# Substitutions in a minibinder against a luciferase-like protein

The target was a luciferase-like domain-containing protein from Chloroflexota, possibly just one domain of it.

Target sequence: MLPLGFCLPTFGVRYVELRSAALAAESLGCDSLWVWDHYVSWNDPREAVLEGWTTLAGLAEATRSIRLGPLVANNTNRHPARLAKVAATLHELAAGRLELGLGAGGLAAEQIPFGIDQGDRASRTGRLEEALQIIPALWTGEPVDFAGQHYQLSGAIASPRLDTPPRIIVGGRSPALTRLAARYAGGLNLQWRFRDNFSQLLTILEATLADVGRSRADFDLSIYAYWHDLAEAPDATLETWANLGFNRAIVMMPLPLPIKALQRLLR

Starting minibinder, 84 residues: MVTPEEFEKAEEEFKQAVKNAGSDLPEDLKEAVEEGEELLDILHMMNYWQEKLGKQVNEEQKAAYLQKVLNIKNAIKDYKEKTK

Predicted complex (target, then binder):
């Protein structure tokens, strides 16, 4: 069976609900656990939203073995050097269990009220390209100089070094983001809803990996879907995703978790 | 309140306008197309929440997102008419 992770929505929920779901997911043998990175609900700005990294710190402390991370961290929400520090600290709290989903961003209506300049599409793509180089460089613990179009570092040192750093997974659905994942990241996360584009994007992924001399076997390709995309025919759907070349699935779950259905699926 | 028929029509018209435009859009319209695709993504998630999870969605916000998709579609069509 394709490994199955859960993404937990952070809109309109209390932390205790997320914590209970995280413990249940781990007990059920879920492969990985993910949260969103939003400051405000795109559904309703008055709806309560838990901050993703702070929430993950609590979930990392509460769990023992499940891998966890944001799916995805919005690169425009903070400077990549700050993100590298936040991620490194969470990775330690989690005893090496962090995976870093990272995306270019793009929901201006969520960020402008917070005074966050998300830039245009081209600048967000360029920022992500630079972040994908800056973050692993800082995790080496060595001094980092970087003279990019968007970011500049001068002798930055981010101790402690990470001997086994988090895998970085790019979330996106464009040729540009697919190429960035293949060049600079450990994985790519694609949404099942946009499967009409998979043939194009997977062709680009394979070509770019070959161009940079990277093995497809070392690259994590994950599918993101809704629970209802899976729930009607779980075994057949997971087989379909595996046959398309995905290494794992991550499913946005309702809360409370459908425990009986999950017990049958993950038995 | 956005009806399923209104949503389906708007999404189809947006997709057709993008398809008809091809690769010959100025950069600001290319950015608008990607914003429109992101807004459609949100609208699909709002529909999923409402229909499958029984969660309340903000109908005013839903209507505003759909109107922005329609405005982008119209901007694409206006550009193509102006430059034909």
């Amino acid at each position: 069976m394709l490994p199955l992770g859960f993404c937990l929505p952070t809109f309109g929920v209390r932390y205790v609900e997320l914590r209970s779901a995280a413990l249940a997911a781990e007990s059920l043998g879920c492969d990985s656990l993910w949260v969103w990175d939003h400051y405000v609900s795109w559904n309703d700005p008055r709806e309560a939203v838990l901050e993703g990294w702070t929430t993950l710190a609590g979930l990392a402390e509460a769990t023992r073995s499940i891998r966890l991370g944001p799916l995805v961290a919005n690169n425009t929400n903070r400077h990549p050097a700050r993100l590298a520090k936040v991620a490194a600290t969470l990775h330690e709290l989690a005893a090496g269990r962090l995976e870093l989903g990272l995306g270019a961003g793009g929901l201006a209506a969520e960020q402008i009220p917070f005074g966050i300049d998300q830039g245009d599409r081209a600048s967000r793509t360029g920022r992500l390209e630079e972040a994908l180089q800056i973050i692993p460089a800082l995790w080496t613990g060595e001094p980092v100089d970087f003279a990019g179009q968007h970011y500049q570092l001068s002798g930055a040192i981010a101790s402690p070094r990470l001997d086994t750093p988090p895998r970085i997974i790019v979330g996106g659905r464009s040729p540009a983001l697919t190429r960035l994942a293949a060049r600079y990241a450990g994985g790519l996360n694609l949404q099942w809803r946009f499967r009409d584009n998979f043939s194009q994007l997977l062709t680009i992924l394979e070509a770019t990996l070959a161009d940079v001399g990277r093995s497809r076997a070392d690259f994590d390709l994950s599918i993101y879907a809704y629970w209802h995309d899976l729930a009607e025919a779980p075994d057949a759907t997971l087989e379909t995703w595996a046959n398309l070349g995905f290494n794992r699935a991550i499913v946005m779950m309702p809360l409370p978790l459908p425990i009986k259905a999950l017990q049958r699926l993950l038995r | 309140m956005v009806t399923p028929e209104e949503f389906e029509k708007a999404e189809e018209e947006f997709k057709q306008a993008v398809k008809n435009a091809g690769s010959d859009l100025p950069e600001d319209l290319k950015e608008a197309v990607e914003e429109g695709e992101e807004l459609l993504d949100i609208l699909h998630m709002m529909n999923y929440w409402q229909e499958k999870l029984g969660k309340q969605v903000n109908e005013e916000q839903k209507a505003a997102y759909l109107q922005k998709v329609l405005n982008i579609k119209n901007a694409i069509k206006d550009y193509k008419e102006k430059t034909k």

The site combined a largely nonpolar surface, including target F11, W36, W42, Y226, M252 and P254, with charged residues such as target R121, R124 and R193. The binder engaged it mainly through helix 2, with further contacts from helix 1, helix 3 and a loop. All structures, and all judgments of whether binding rose, fell or held, were computed rather than measured.

## 1. E31→L and M46→W

Both substitutions lay in helix 2. Binder E31 had rested against target D120 and R121, hydrogen-bonded to the R121 backbone and formed a salt bridge with R124. Binder M46 had touched target W42 and N43.

The model suggested that the pair left affinity far lower than before. No reliable pose emerged, so the new contacts were unknown. Leucine cannot form a salt bridge and tryptophan may have been too bulky, but their effects could not be separated. The starting design remained the current lead.

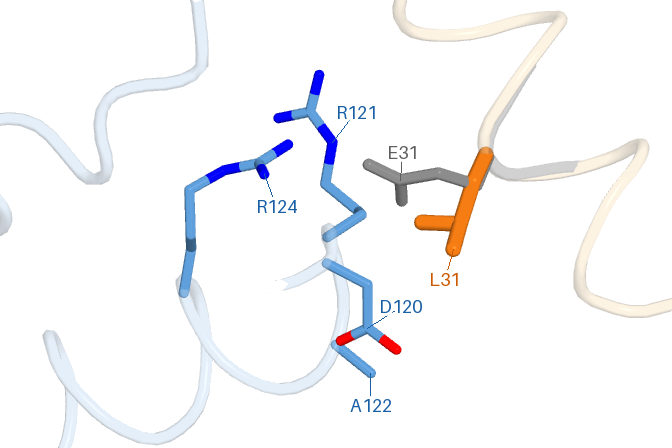
E31→L laid onto the earlier design's pose, with the old side chain gray, the new one orange, and target residues including D120, R121 and R124 blue. Each close-up shows one of several predicted models, with close polar atoms joined by dashes; some don't hold up in repeat predictions, and the text doesn't count them.

## 2. L40→D and N71→D

Binder L40, in helix 2, had only grazed target R193, while binder N71, in helix 3, had made no lasting contact with the target.

With these substitutions, the modelled complex seemed more tightly bound. Binder D40 formed a salt bridge with target R193, and binder D71 stayed out of steady contact. Elsewhere, binder E34 switched its salt bridge from target R121 to R124, and binder K15 came near the like charge of target R193. Giving that arginine another acidic partner was the likeliest benefit, although neither substitution was tested alone. This variant became the current lead.

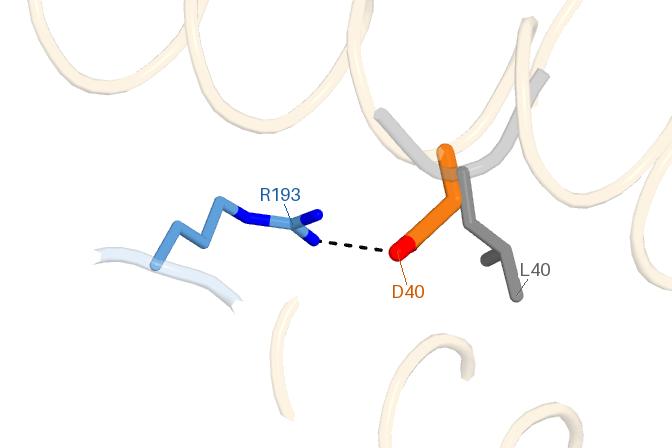
Binder L40→D beside target R193.

## 3. E11→K and Y48→Q

Binder E11, in helix 1, had formed a salt bridge with target R193. Binder Y48, in helix 2, had lain against target Y226, H228 and M252, hydrogen-bonding to both the backbone and side chain of H228.

For this pair, predicted binding went down sharply, and the binder could not be placed with confidence. Lysine may have repelled the arginine, and glutamine may have been a poor replacement for a broad aromatic ring. Either could have caused the loss, and neither was kept.

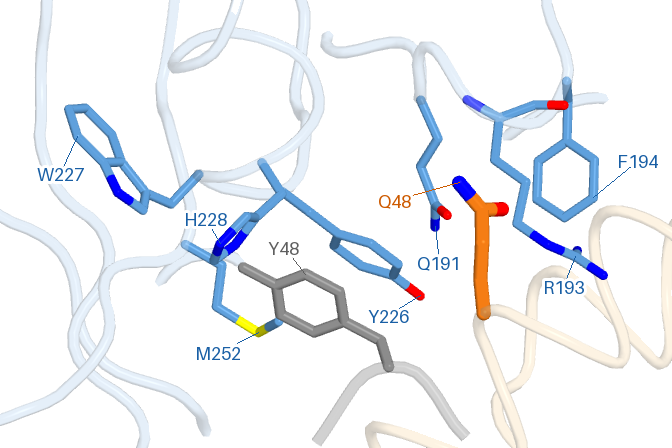
Binder Y48→Q laid onto the earlier design's pose, near target Y226, H228 and M252.

## 4. D41→Y and Y65→I

Binder D41, in helix 2, had made salt bridges with target R173 and R193 and touched F194. Binder Y65, in helix 3, had leaned on target W42 and hydrogen-bonded to its backbone.

When both substitutions were introduced, the predicted complex was much weaker, with no dependable pose. One removed a charge suited to the arginines and the other a ring bearing a hydroxyl, so both were plausible causes. The current lead stood.

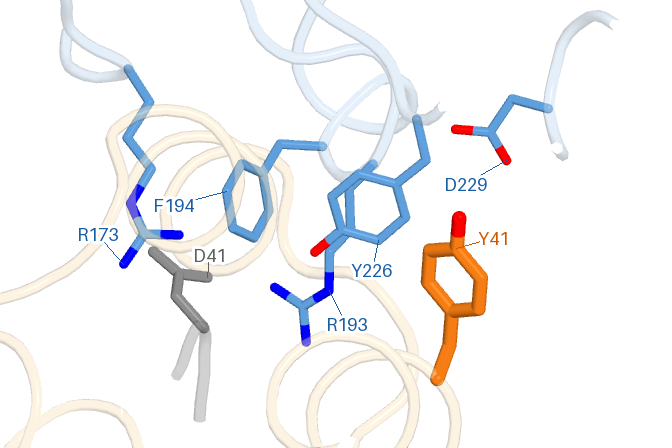
Binder D41→Y laid onto the earlier design's pose, near target R173, R193 and F194.

## 5. H44→F

Binder H44, in helix 2, had sat against target R193 and Y226 and hydrogen-bonded to R193.

The model suggested that H44→F left affinity higher than before. Phenylalanine gave up the hydrogen bond but still touched both target residues. New hydrogen bonds linked binder E38 to the backbone of target A109, and the backbones of binder M46 and N58 to target N43, though some packing against target W36 and W42 was lost. A nonpolar ring probably suited the tyrosine and the flat end of the arginine better than histidine had. F44 was carried forward.

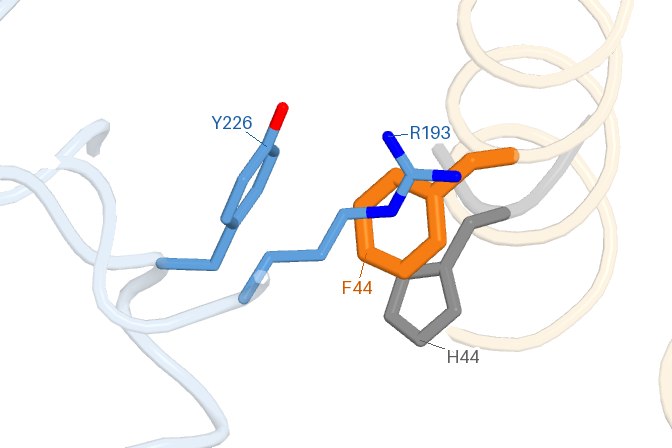
Binder H44→F with target R193 and Y226.

## 6. F44→D

The newly placed binder F44, which touched target R193 and Y226, was exchanged for aspartate.

With F44→D, the modelled complex seemed far more loosely bound. The aspartate hardly reached target R193 and no longer met Y226. Binder E11 and D40 also lost their salt bridges to target R193, although binder E38 gained one to target R124. A nearby arginine was apparently not enough to make an acid welcome where a ring had provided packing. The current lead kept F44.

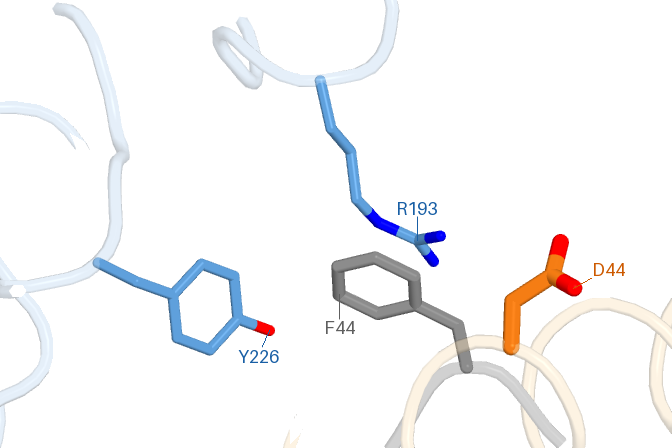
Binder F44→D with target R193 and Y226.

## 7. Y48→D

In the current lead, binder Y48 nestled against target Y226, H228 and M252 and hydrogen-bonded to H228.

For Y48→D, computed binding fell steeply, and no trustworthy pose was found. Because this substitution came alone, it showed that position 48 was sensitive in its own right. Aspartate was probably too short and too polar to cover the surface that tyrosine had occupied. It was discarded.

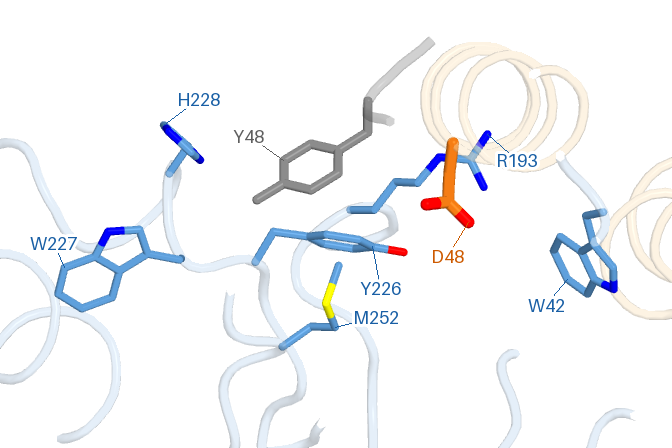
Binder Y48→D laid onto the earlier design's pose, near target Y226, H228 and M252.

## 8. Y48→K

The same binder tyrosine, with its contacts to target Y226, H228 and M252, was next replaced by a long, positively charged side chain.

When Y48→K was introduced, the predicted complex was much weaker, and its arrangement was again uncertain. Since both charges fared badly, as had the variant containing glutamine, the missing tyrosine ring and its hydrogen bonding offered the simplest explanation. Y48 stayed.

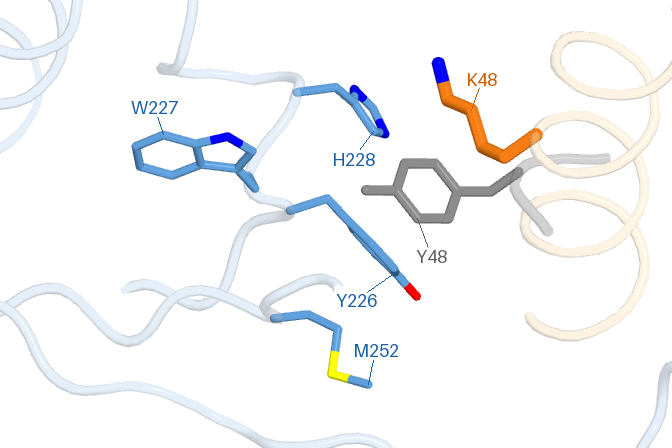
Binder Y48→K with target Y226, W227, H228 and M252.

## 9. I42→R

Binder I42, in helix 2, had made a nonpolar contact with target W42.

The model suggested that I42→R raised affinity. Arginine still lay against the tryptophan. Binder E38 gained contact with target A109 and a hydrogen bond to the backbone of target E110, while binder M45 traded target Y226 for F11. An arginine can interact favorably with an aromatic face, which may have helped here, as may the neighboring adjustments. This variant became the current lead.

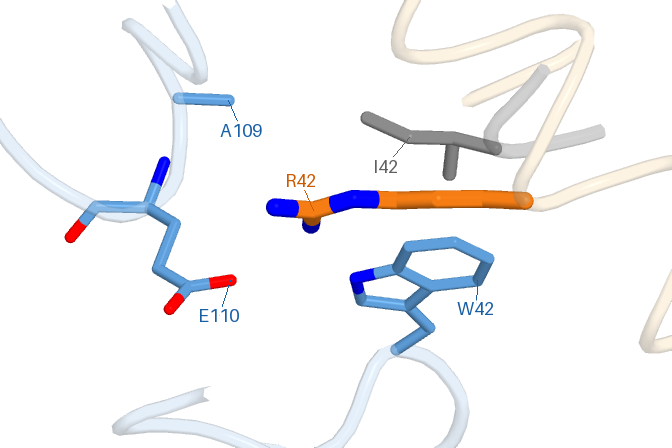
Binder I42→R with target W42, A109 and E110.

## 10. F44→K

Binder F44, still resting on target R193 and Y226, was changed to lysine.

With F44→K, the computed complex seemed much more loosely bound. Lysine found no stable partner, the binder shifted, and binder E11 lost its salt bridge to target R193. Losing the ring probably hurt, as with aspartate, and a positive charge beside the arginine may have added repulsion. The current lead was unchanged.

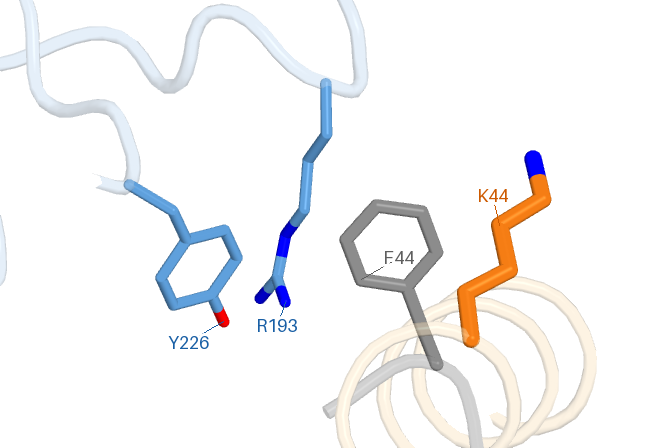
Binder F44→K with target R193 and Y226.

## 11. F44→V and M45→V

These neighbors in helix 2 had covered different patches: binder F44 met target R193 and Y226, and binder M45 met target F11, W36 and W42.

For the double valine variant, predicted binding dropped a long way. In a shifted pose, binder V44 touched only target R193, and binder V45 touched target W42, Y226 and M252. Short, branched side chains may have lacked the necessary reach, and valine also tends to destabilize helices. The loss could not be assigned to either position, and both substitutions were dropped.

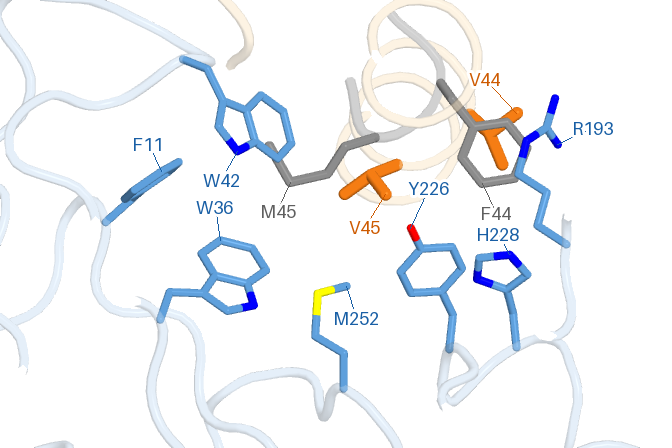
Binder F44→V and M45→V among target residues including F11, W36, W42, R193 and Y226.

## 12. K52→L

Binder K52, in helix 2, had touched target H228 and formed a salt bridge with target E232.

When K52→L was introduced, the predicted complex was weaker. Leucine preserved the contact with target H228 but could not pair with E232, so the lost salt bridge was the likely cause. The current lead retained K52.

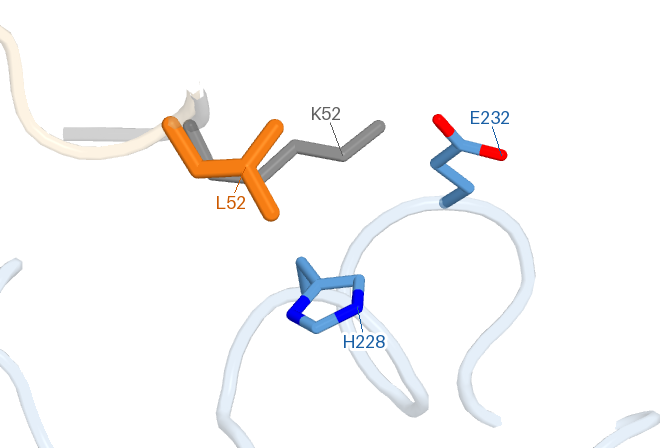
Binder K52→L with target H228 and E232.

## 13. L53→S and N58→Q

Binder L53, in helix 2, had rested on target P254. Binder N58, in a loop, had touched target N43, hydrogen-bonded to it through the backbone, and made another hydrogen bond to target D44.

The model suggested that the pair left affinity much lower. The pose moved, and binder S53 had no persistent contact. Binder Q58 made a backbone hydrogen bond with target N43 and touched D44 without bonding to it. Lost nonpolar packing, altered loop contacts or both could have been responsible. Neither substitution was kept.

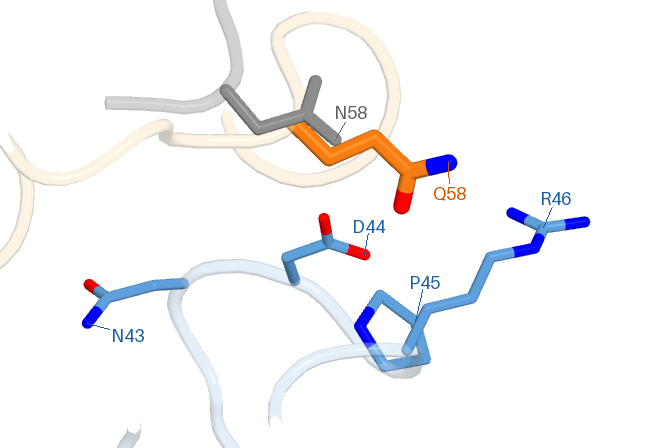
Binder N58→Q with target N43, D44, P45 and R46.

## 14. L53→M

Binder L53, the partner of target P254, was this time changed alone.

With L53→M, the modelled complex seemed about as tightly bound. Methionine maintained the proline contact, suggesting that another sizeable nonpolar side chain could serve. Gains and losses elsewhere may have balanced: binder V57 met target N43, for example, while binder N58 lost contacts with it. The current lead kept L53.

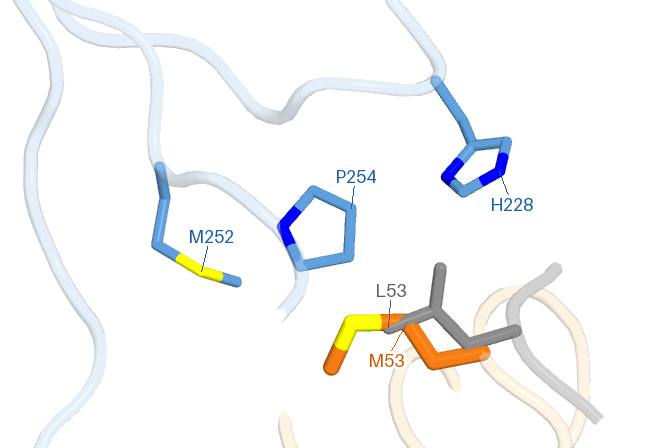
Binder L53→M with target H228, M252 and P254.

## The resulting design

The best design was variant 9, which carried L40→D, I42→R, H44→F and N71→D. It was predicted to bind far better than the starting design, and its interface was modelled with confidence.

Final sequence: MVTPEEFEKAEEEFKQAVKNAGSDLPEDLKEAVEEGEELDDRLFMMNYWQEKLGKQVNEEQKAAYLQKVLDIKNAIKDYKEKTK

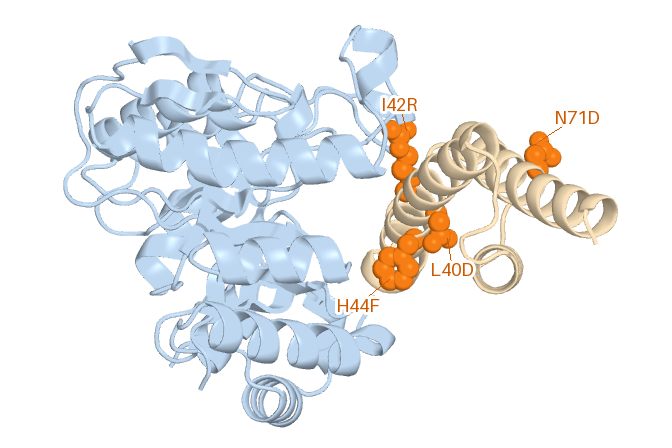
The whole final complex, with the target pale blue, the binder pale orange, and side chains that differ from the start as orange spheres.

## What this target wants from a binder

The predictions favored an interface carried by helix 2, with aromatic rings at binder positions 44 and 48: phenylalanine against target R193 and Y226, and tyrosine against target Y226, H228 and M252. At binder position 42, arginine was preferred to isoleucine beside target W42. At position 53, either leucine or methionine suited target P254. Binder M45, M46, W49, N58 and Y65 covered the patch around target F11, W42 and N43, though their individual contributions were not isolated.

Around this packing, the predictions favored complementary charges. Binder E11, D40 and D41 surrounded target R193, binder E34 and E37 paired with target R121, and binder K52 paired with target E232. Of these, only K52 was tested by a single substitution.

The changes to avoid, according to the predictions, were aspartate or lysine in place of either ring at positions 44 and 48, and loss of the salt bridge at position 52. Paired substitutions that removed an arginine's acidic partner or shortened a nonpolar contact were also strongly disfavored.